The nanobody covered a mostly helical surface of a DUF7660 family protein from Burkholderia. Aromatic and other nonpolar side chains formed one patch of this surface, with polar residues nearby and an acidic residue at the end of the chain.

Target: MELSELVSRIESKEELADFVGQLLKDLEENRAEWENQTLERFLLAMESWIRSMDSFYKNTNQEVPVTPNWRTLGDILYAAKIYE

Starting nanobody: EVQLVESGGGVVQPGGSLRLSCAASGFGYFILRSYWYRQAAGIERELIASISIRGKTEYVDSVKGRFTISRDNSENTMYLQMNSLRAEDTGLYYCTAKFLYTNDLHGMLVKEYWGQGTLVTVSS

Co-folded model of the target and the binder:
């Protein structure tokens, strides 16, 4: 199952933890596909995403998360892979 | 649906300058990275410049120092300033961008869109 599908299915802390495990496997197996391959780059991307993520939800006709849920956390982690 | 439209191409003498524009329109997307490619006749498209949402730029060696990519996020428009143009810069210039979107099955998908291209001719 693709990471983009997995992230959309997160509803619990256990599903979030499983997603993080899959994200690590993806980094190990498909490192070249990652925009942010170092911890420093990953954290920088994460910060930048968190500051601007409302636009993603608005632009894709989703509710902006006022109170983050388990999926919001998964979205942040997945975005940190690809956001530059 | 996203549309990318290039403009600013034309005919210019060697040593001259042009500024290309790439306007993005549409809804339901979030821009991640933007690129300029060029294609001379009979040759594969060549990536020449890119800019990330955070403003990190990269250039192919043949244009470094002569071309500058920039982005105006408030206008959803990307630019390529081309200075000191040479005959070998002649070609069709394409803008492209990676967009983040969603659908019913996937929370975050990356898709790449391409403009139709704008022709740059450098000749005396």
């Amino acid at each position: 199952m693709e990471l983009s599908e997995l992230v959309s299915r997160i509803e619990s802390k256990e599903e979030l933890a499983d997603f993080v495990g899959q994200l690590l496997k993806d980094l190990e197996e498909n490192r070249a596909e990652w925009e942010n391959q170092t911890l420093e780059r990953f954290l920088l991307a994460m910060e930048s995403w968190i500051r601007s993520m409302d636009s993603f939800y608005k632009n894709t006709n989703q509710e902006v998360p006022v109170t983050p849920n388990w999926r919001t956390l998964g979205d942040i982690l997945y975005a940190a892979k690809i956001y530059e | 649906e996203v549309q990318l439209v290039e403009s600013g191409g034309g005919v210019v003498q060697p040593g001259g300058s042009l500024r290309l524009s790439c306007a993005a329109s549409g809804f339901g997307y979030f821009i991640l990275r933007s690129y300029w490619y060029r294609q001379a006749a009979g040759i594969e498209r060549e990536l020449i410049a890119s800019i990330s949402i955070r403003g990190k730029t990269e250039y192919v060696d043949s244009v470094k120092g002569r071309f500058t990519i920039s982005r105006d996020n408030s206008e959803n428009t990307m630019y390529l300033q081309m200075n000191s143009l040479r005959a070998e810069d002649t070609g069709l210039y394409y803008c492209t961008a990676k967009f983040l979107y969603t659908n019913d099955l996937h929370g975050m998908l990356v898709k790449e869109y391409w403009g139709q291209g704008t022709l740059v001719t450098v000749s005396s």

Numbering is sequential along each chain rather than by an antibody scheme. The binder's CDR3 loop lay against target W49, F56 and Y78, CDR1 reached target N59, and CDR1 and CDR2 both met the target's last residues, Y83 and E84. Each step changed the working design, the best variant up to that point. All structures and binding effects were computed and would need experimental confirmation.

## Step 1: F30->L and L100->A

For binding to the target, F30->L with L100->A was predicted to be detrimental. In CDR1, F30 had rested on target S55, F56 and Y83, while L100 in CDR3 had covered target W49 and F56. The variant could not be placed reliably. Lost nonpolar packing was a plausible cause, but this step alone could not separate the swaps.

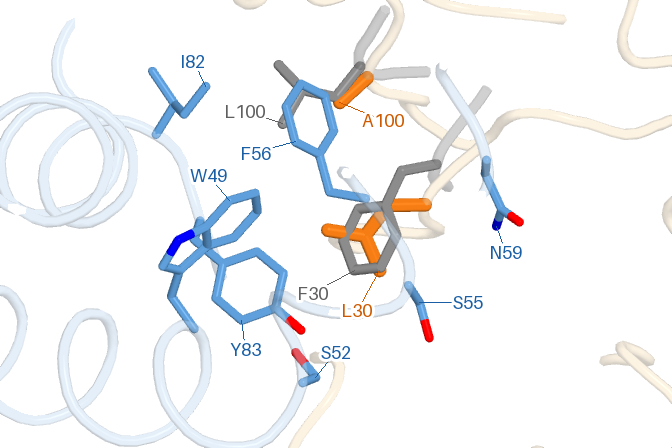
F30->L and L100->A near target W49, F56 and Y83, with old side chains gray, new ones orange and target residues blue. Throughout, dashed lines are the polar contacts of just the one model drawn; the text follows the consensus of the predictions, so the two can differ.

## Step 2: G28->H

The modelled interface with G28->H was likely about as good as the working design's. In CDR1, glycine had made a backbone hydrogen bond with target N59, whereas histidine only grazed target N59, T60 and N61. New contacts from binder R54 to target S48 and binder L100 to target I82 may have compensated. The swap was not kept.

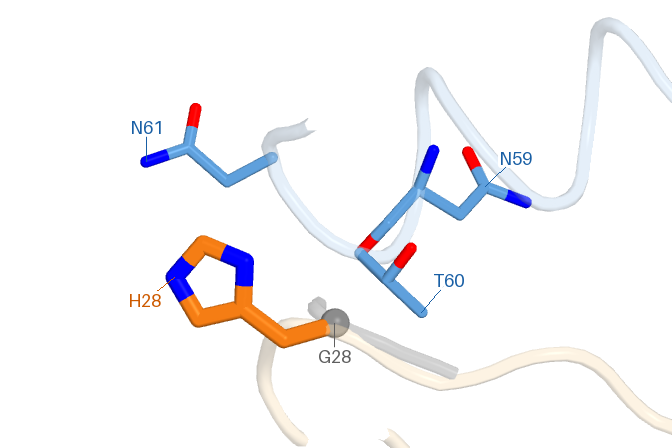
G28->H beside target N59, T60 and N61.

## Step 3: F30->L

With F30->L alone, the nanobody was predicted to bind more tightly. Leucine kept only target F56 of the ring's former partners, but binder L100 and V110 gained packing on target I82, and binder K98 formed a salt bridge with target E35. The smaller side chain may have let its neighbours settle. This became the working design, and implicated L100->A in step 1's loss.

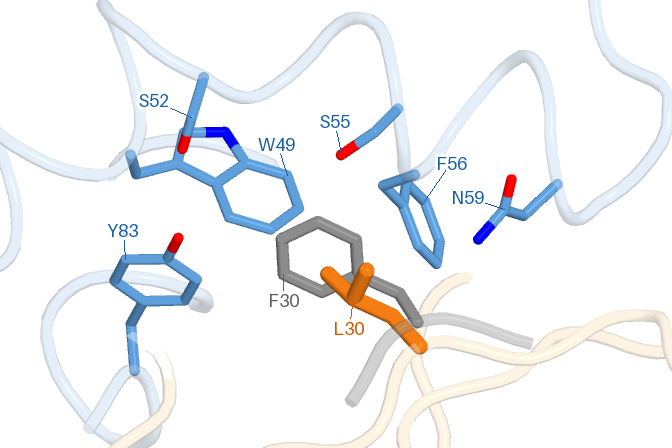
F30->L near target S55, F56 and Y83.

## Step 4: F99->V and E112->Y

Next came F99->V with E112->Y, and the result was a tighter predicted binder. Neither CDR3 position touched the target steadily before or after, so the effect was probably indirect. Contacts shifted around target E84, which gained packing from binder R33 and a hydrogen bond from binder S52 but lost bonds to binder I53 and R54. These trades did not clearly explain the gain. Both swaps were carried forward.

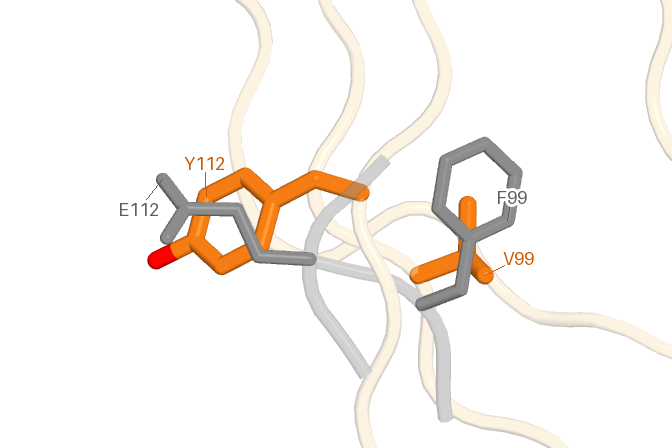
F99->V and E112->Y, with no target residue close enough to draw.

## Step 5: T102->V

T102->V was computed to be detrimental to binding. In CDR3, threonine had leaned on target T60, and the similarly sized valine reached target F56 too. However, hydrogen bonds from binder Y29 to target N59 and binder N103 to target E5 disappeared. Trading a hydroxyl for a methyl may have shifted the loop, so threonine stayed.

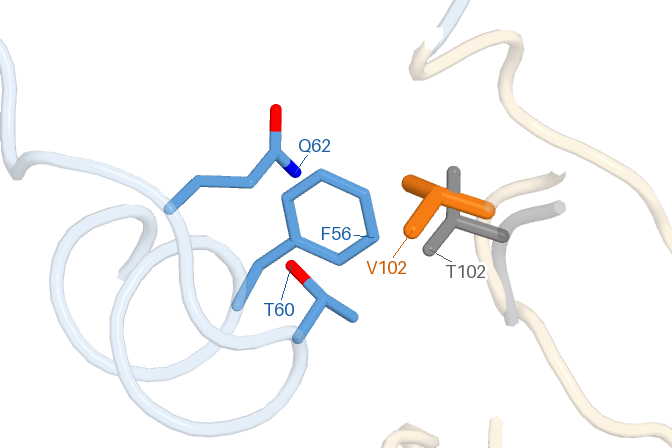
T102->V near target F56, T60 and Q62.

## Step 6: H106->N

With H106->N, the modelled interface was likely on a par with the working design's. Both CDR3 residues lay against target Q62 and hydrogen-bonded to target R71 through their backbone. The histidine ring thus seemed unnecessary for these contacts, but the working design was left unchanged.

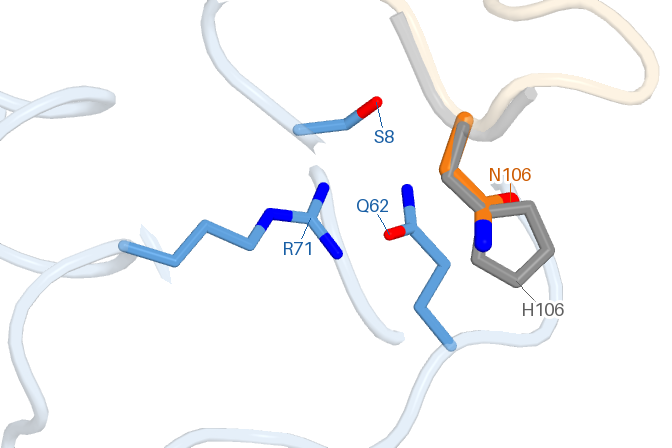
H106->N near target S8, Q62 and R71.

## Step 7: Y29->F and H106->G

Carrying Y29->F and H106->G, the nanobody was expected to bind far more loosely. Both positions kept their backbone hydrogen bonds, to target N59 and R71 respectively. Glycine gave up the packing on target Q62, and neighbouring CDR3 residues lost contacts with target S4 and E5. A floppier CDR3 could explain this, although the hydroxyl removed from CDR1 might also have mattered.

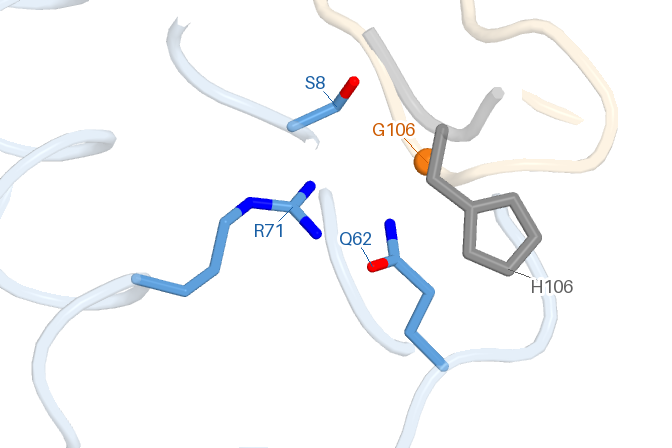
H106->G near target S8, Q62 and R71.

## Step 8: R33->Y

The swap evaluated was R33->Y, and it gave a much looser predicted binder. This CDR1 arginine had both packed against target E84 and formed a salt bridge with it. Tyrosine kept only the packing, and binder S52 and R54 also lost contacts with that glutamate. A neutral ring seemed a poor substitute for positive charge beside the acidic chain end.

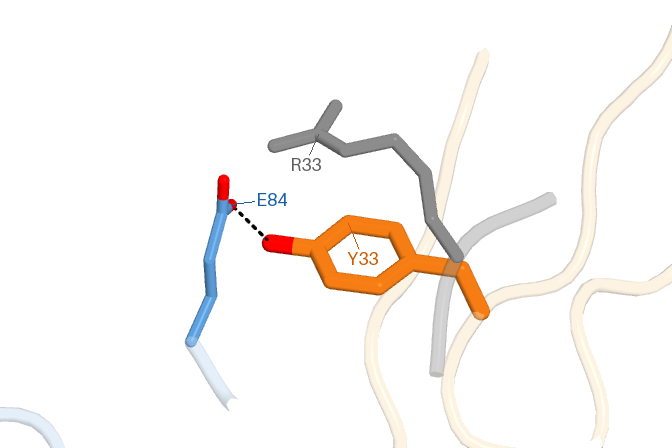
R33->Y beside target E84.

## Step 9: G28->T

For binding, G28->T was predicted to be harmful. Threonine only brushed target N59, and the backbone hydrogen bonds to it from binder positions 28 and 29 both vanished. Histidine had been tolerated here in an earlier working design while losing only the first bond, so losing both may have made the difference.

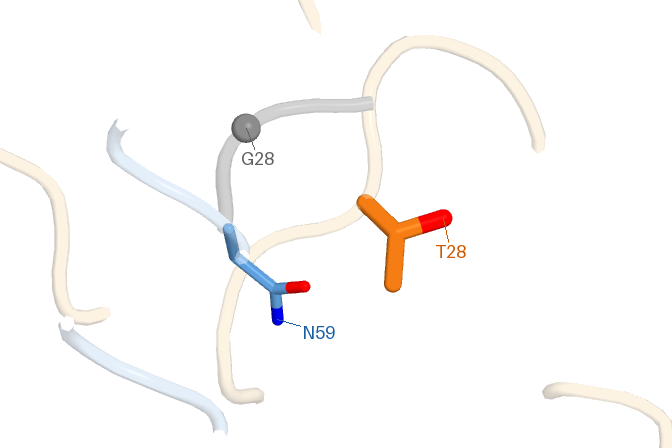
G28->T beside target N59, with the old binder laid onto the new pose.

## Step 10: M108->H

The modelled interface after M108->H was likely far worse than the working design's. This CDR3 methionine had nestled among target V7, W49, F56, D75, Y78 and A79, with a backbone hydrogen bond to target S4. No dependable pose emerged for the variant. A rigid, polar ring presumably fitted this largely nonpolar pocket less well than a flexible chain.

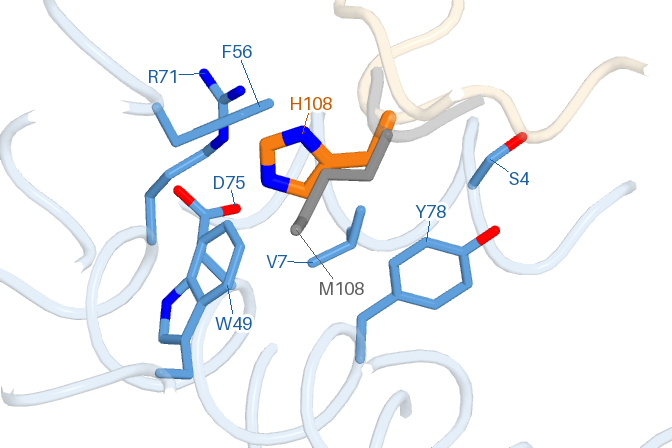
M108->H among target V7, W49, F56, D75 and Y78.

## Step 11: R54->K

With R54->K, the nanobody was predicted to hold the target more loosely. In CDR2, arginine had spread across target A45, S48, Y83 and E84, hydrogen-bonding to the last one's backbone. Lysine retained only packing on target E84. Since the charge was unchanged, arginine's broad, hydrogen-bonding guanidinium group was probably what counted.

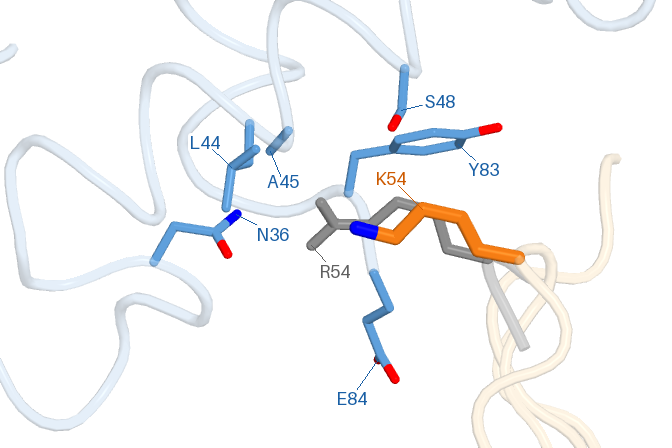
R54->K near target A45, S48, Y83 and E84.

## Step 12: G28->A and R33->G

G28->A and R33->G were evaluated together and yielded a far weaker predicted binder. Alanine lost the backbone bond to target N59, and glycine lost the salt bridge to target E84, each leaving only a glancing contact. A new hydrogen bond from binder Y35 to target E84 apparently could not compensate. Either CDR1 swap could have contributed.

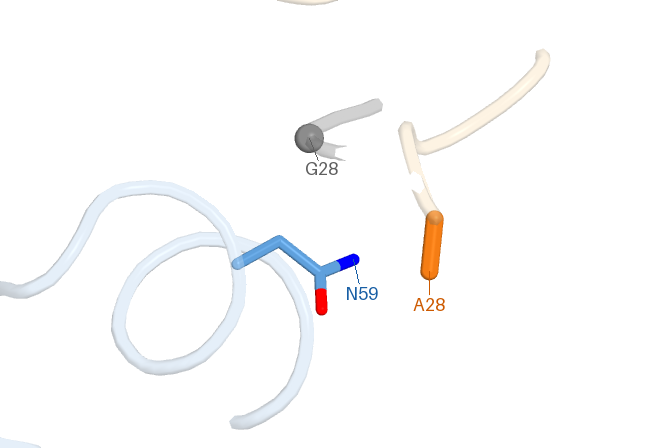
G28->A beside target N59, with the old binder laid onto the new pose.

## Step 13: S52->D

The binder swap S52->D was computed to be highly detrimental. This CDR2 serine had sat against target E84 and hydrogen-bonded to its backbone. The variant's placement was too uncertain to read contacts from, but aspartate would have removed a hydrogen-bond donor and brought negative charge to an acidic site.

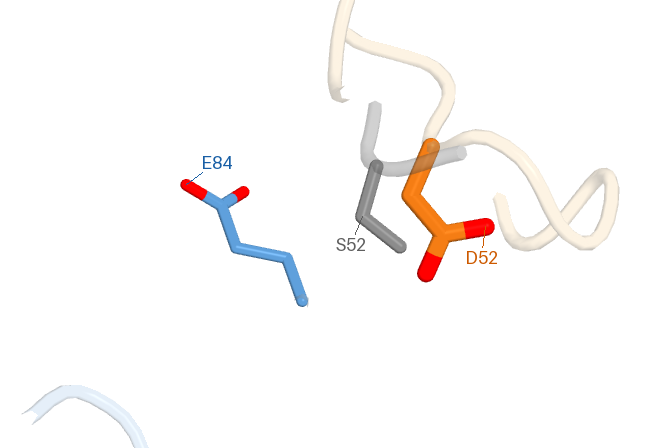
Binder S52->D beside target E84.

## Step 14: L32->G and R33->S

With L32->G and R33->S, the modelled interface was likely much poorer than the working design's. Binder L32 had packed against target Y83, and binder R33 had paired with target E84. No trustworthy pose was found. Shortening both side chains probably loosened CDR1's hold on the chain end, though their shares were unknown.

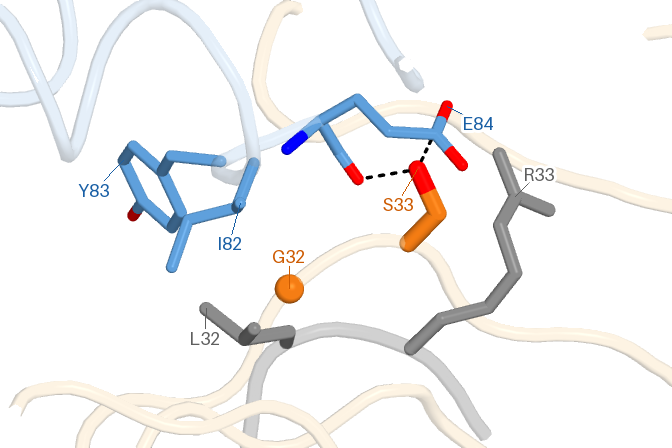
L32->G and R33->S near target I82, Y83 and E84.

## Step 15: L100->W and M108->V

Given L100->W and M108->V, the nanobody was expected to bind much more weakly. The original CDR3 residues had shared target W49 and F56, and the new pair could not be positioned with confidence. Tryptophan may have crowded that patch, valine may have been too short to fill it, or both.

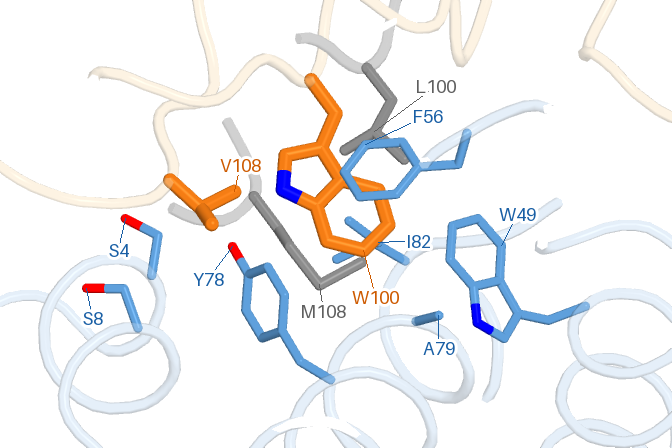
L100->W and M108->V near target W49, F56, Y78 and A79.

## Step 16: R54->H and L100->W

This step combined R54->H with L100->W, producing a far looser predicted binder. Its contacts could not be established. Histidine, shorter and mostly uncharged, was unlikely to match arginine's reach from target A45 to E84. Tryptophan again added bulk facing target W49 and F56, but its own effect was not isolated.

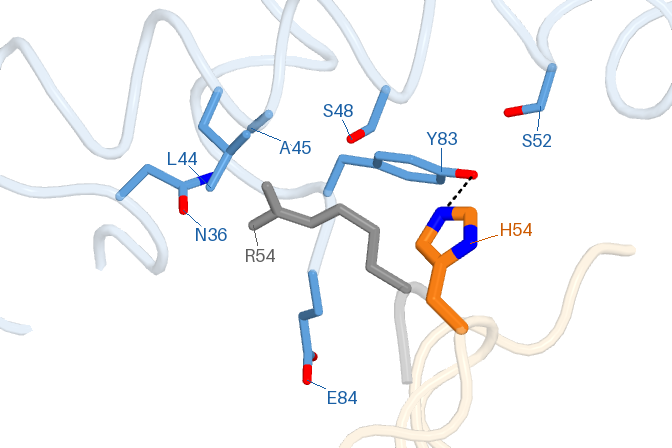
R54->H near target A45, S48, Y83 and E84.

## Step 17: S52->Y

For binding to the target, S52->Y in CDR2 was predicted to be very damaging. Tyrosine still touched target E84 but lacked serine's hydrogen bond to its backbone. In CDR3, binder H106 moved from target Q62 and R71 to target S4, suggesting that the large ring had displaced the nanobody.

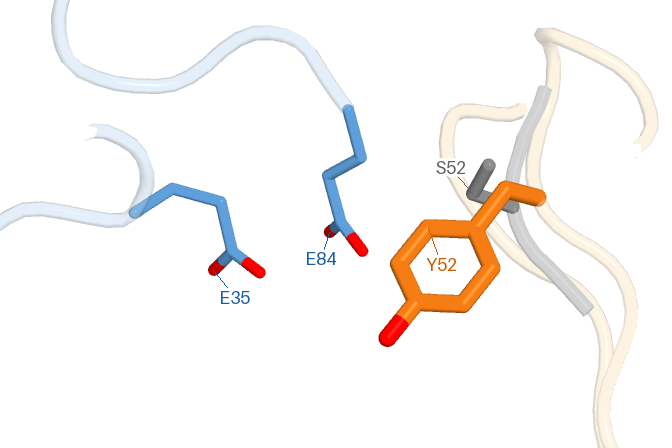
Binder S52->Y near target E35 and E84.

## Step 18: R54->M and L100->Y

The modelled interface for R54->M with L100->Y was likely far inferior to the working design's. No reliable arrangement emerged. Methionine could not supply arginine's hydrogen bond to target E84, and tyrosine may have been too bulky for leucine's place on target W49 and F56. Neither swap could be blamed alone.

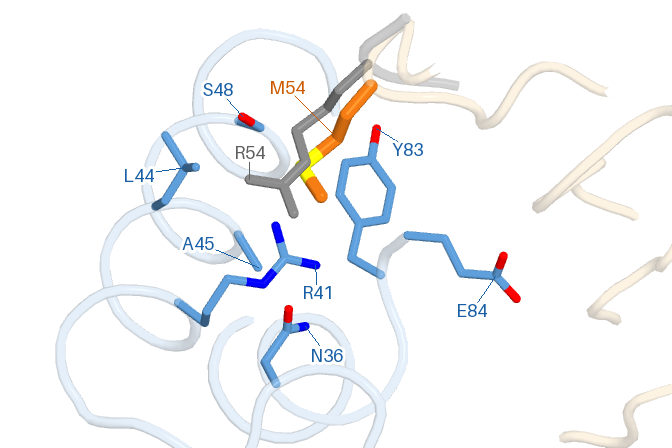
R54->M near target A45, S48, Y83 and E84.

## Step 19: N103->V

With N103->V, the nanobody was predicted to bind more tightly. Asparagine had hydrogen-bonded to target E5, whereas valine made no lasting contact. Nearby in CDR3, binder L105 left target E5 and S8 for target Q62 and R71, and binder H106 traded target Q62 for R9. The branched side chain may have favored a better-fitting loop shape. The swap was kept.

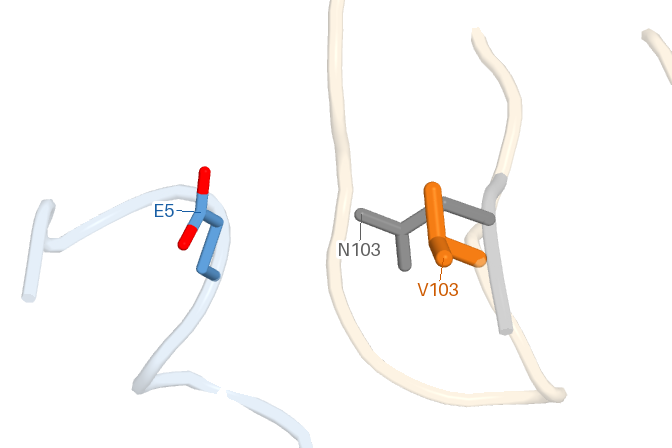
N103->V near target E5.

## The resulting design

The best design carried F30->L, F99->V, N103->V and E112->Y. It was predicted to bind far better than the start, with moderate confidence in its modelled interface.

Final nanobody: EVQLVESGGGVVQPGGSLRLSCAASGFGYLILRSYWYRQAAGIERELIASISIRGKTEYVDSVKGRFTISRDNSENTMYLQMNSLRAEDTGLYYCTAKVLYTVDLHGMLVKYYWGQGTLVTVSS

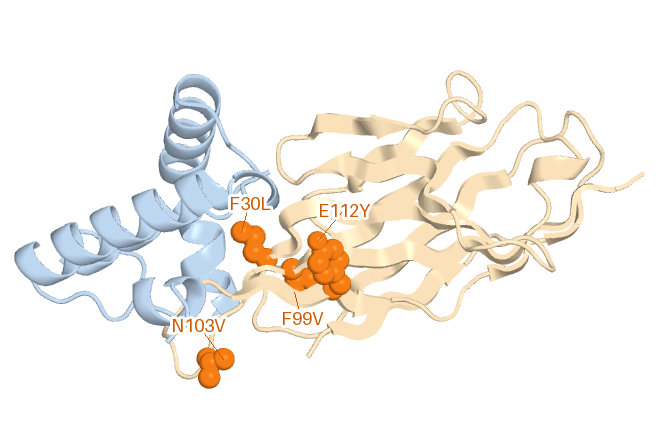
The final complex, with the target pale blue, the binder pale orange and side chains that differ from the start as orange spheres.

## What this target wants

On the patch around target W49 and F56, the predictions favored medium-sized nonpolar side chains: leucine at binder positions 30 and 100, and methionine at 108. They disfavored histidine at 108, as well as variants with alanine or an aromatic at 100, although that position was only changed alongside others.

Around target Y83 and E84, they favored arginine at binder positions 33 and 54 and a small hydrogen-bond donor, serine, at binder 52, with binder L32 providing packing. Changes to avoid were removing the charge at 33, replacing arginine at 54 even with lysine, and putting an acid or a large ring at 52.

Near target N59 and T60, the predictions favored keeping binder T102 and the backbone bonds of binder G28 and Y29, though histidine was tolerated at 28. They also favored binder V103 and the pair V99 and Y112, none of which steadily touched the target, suggesting that residues shaping CDR3 deserve attention alongside those making the contacts.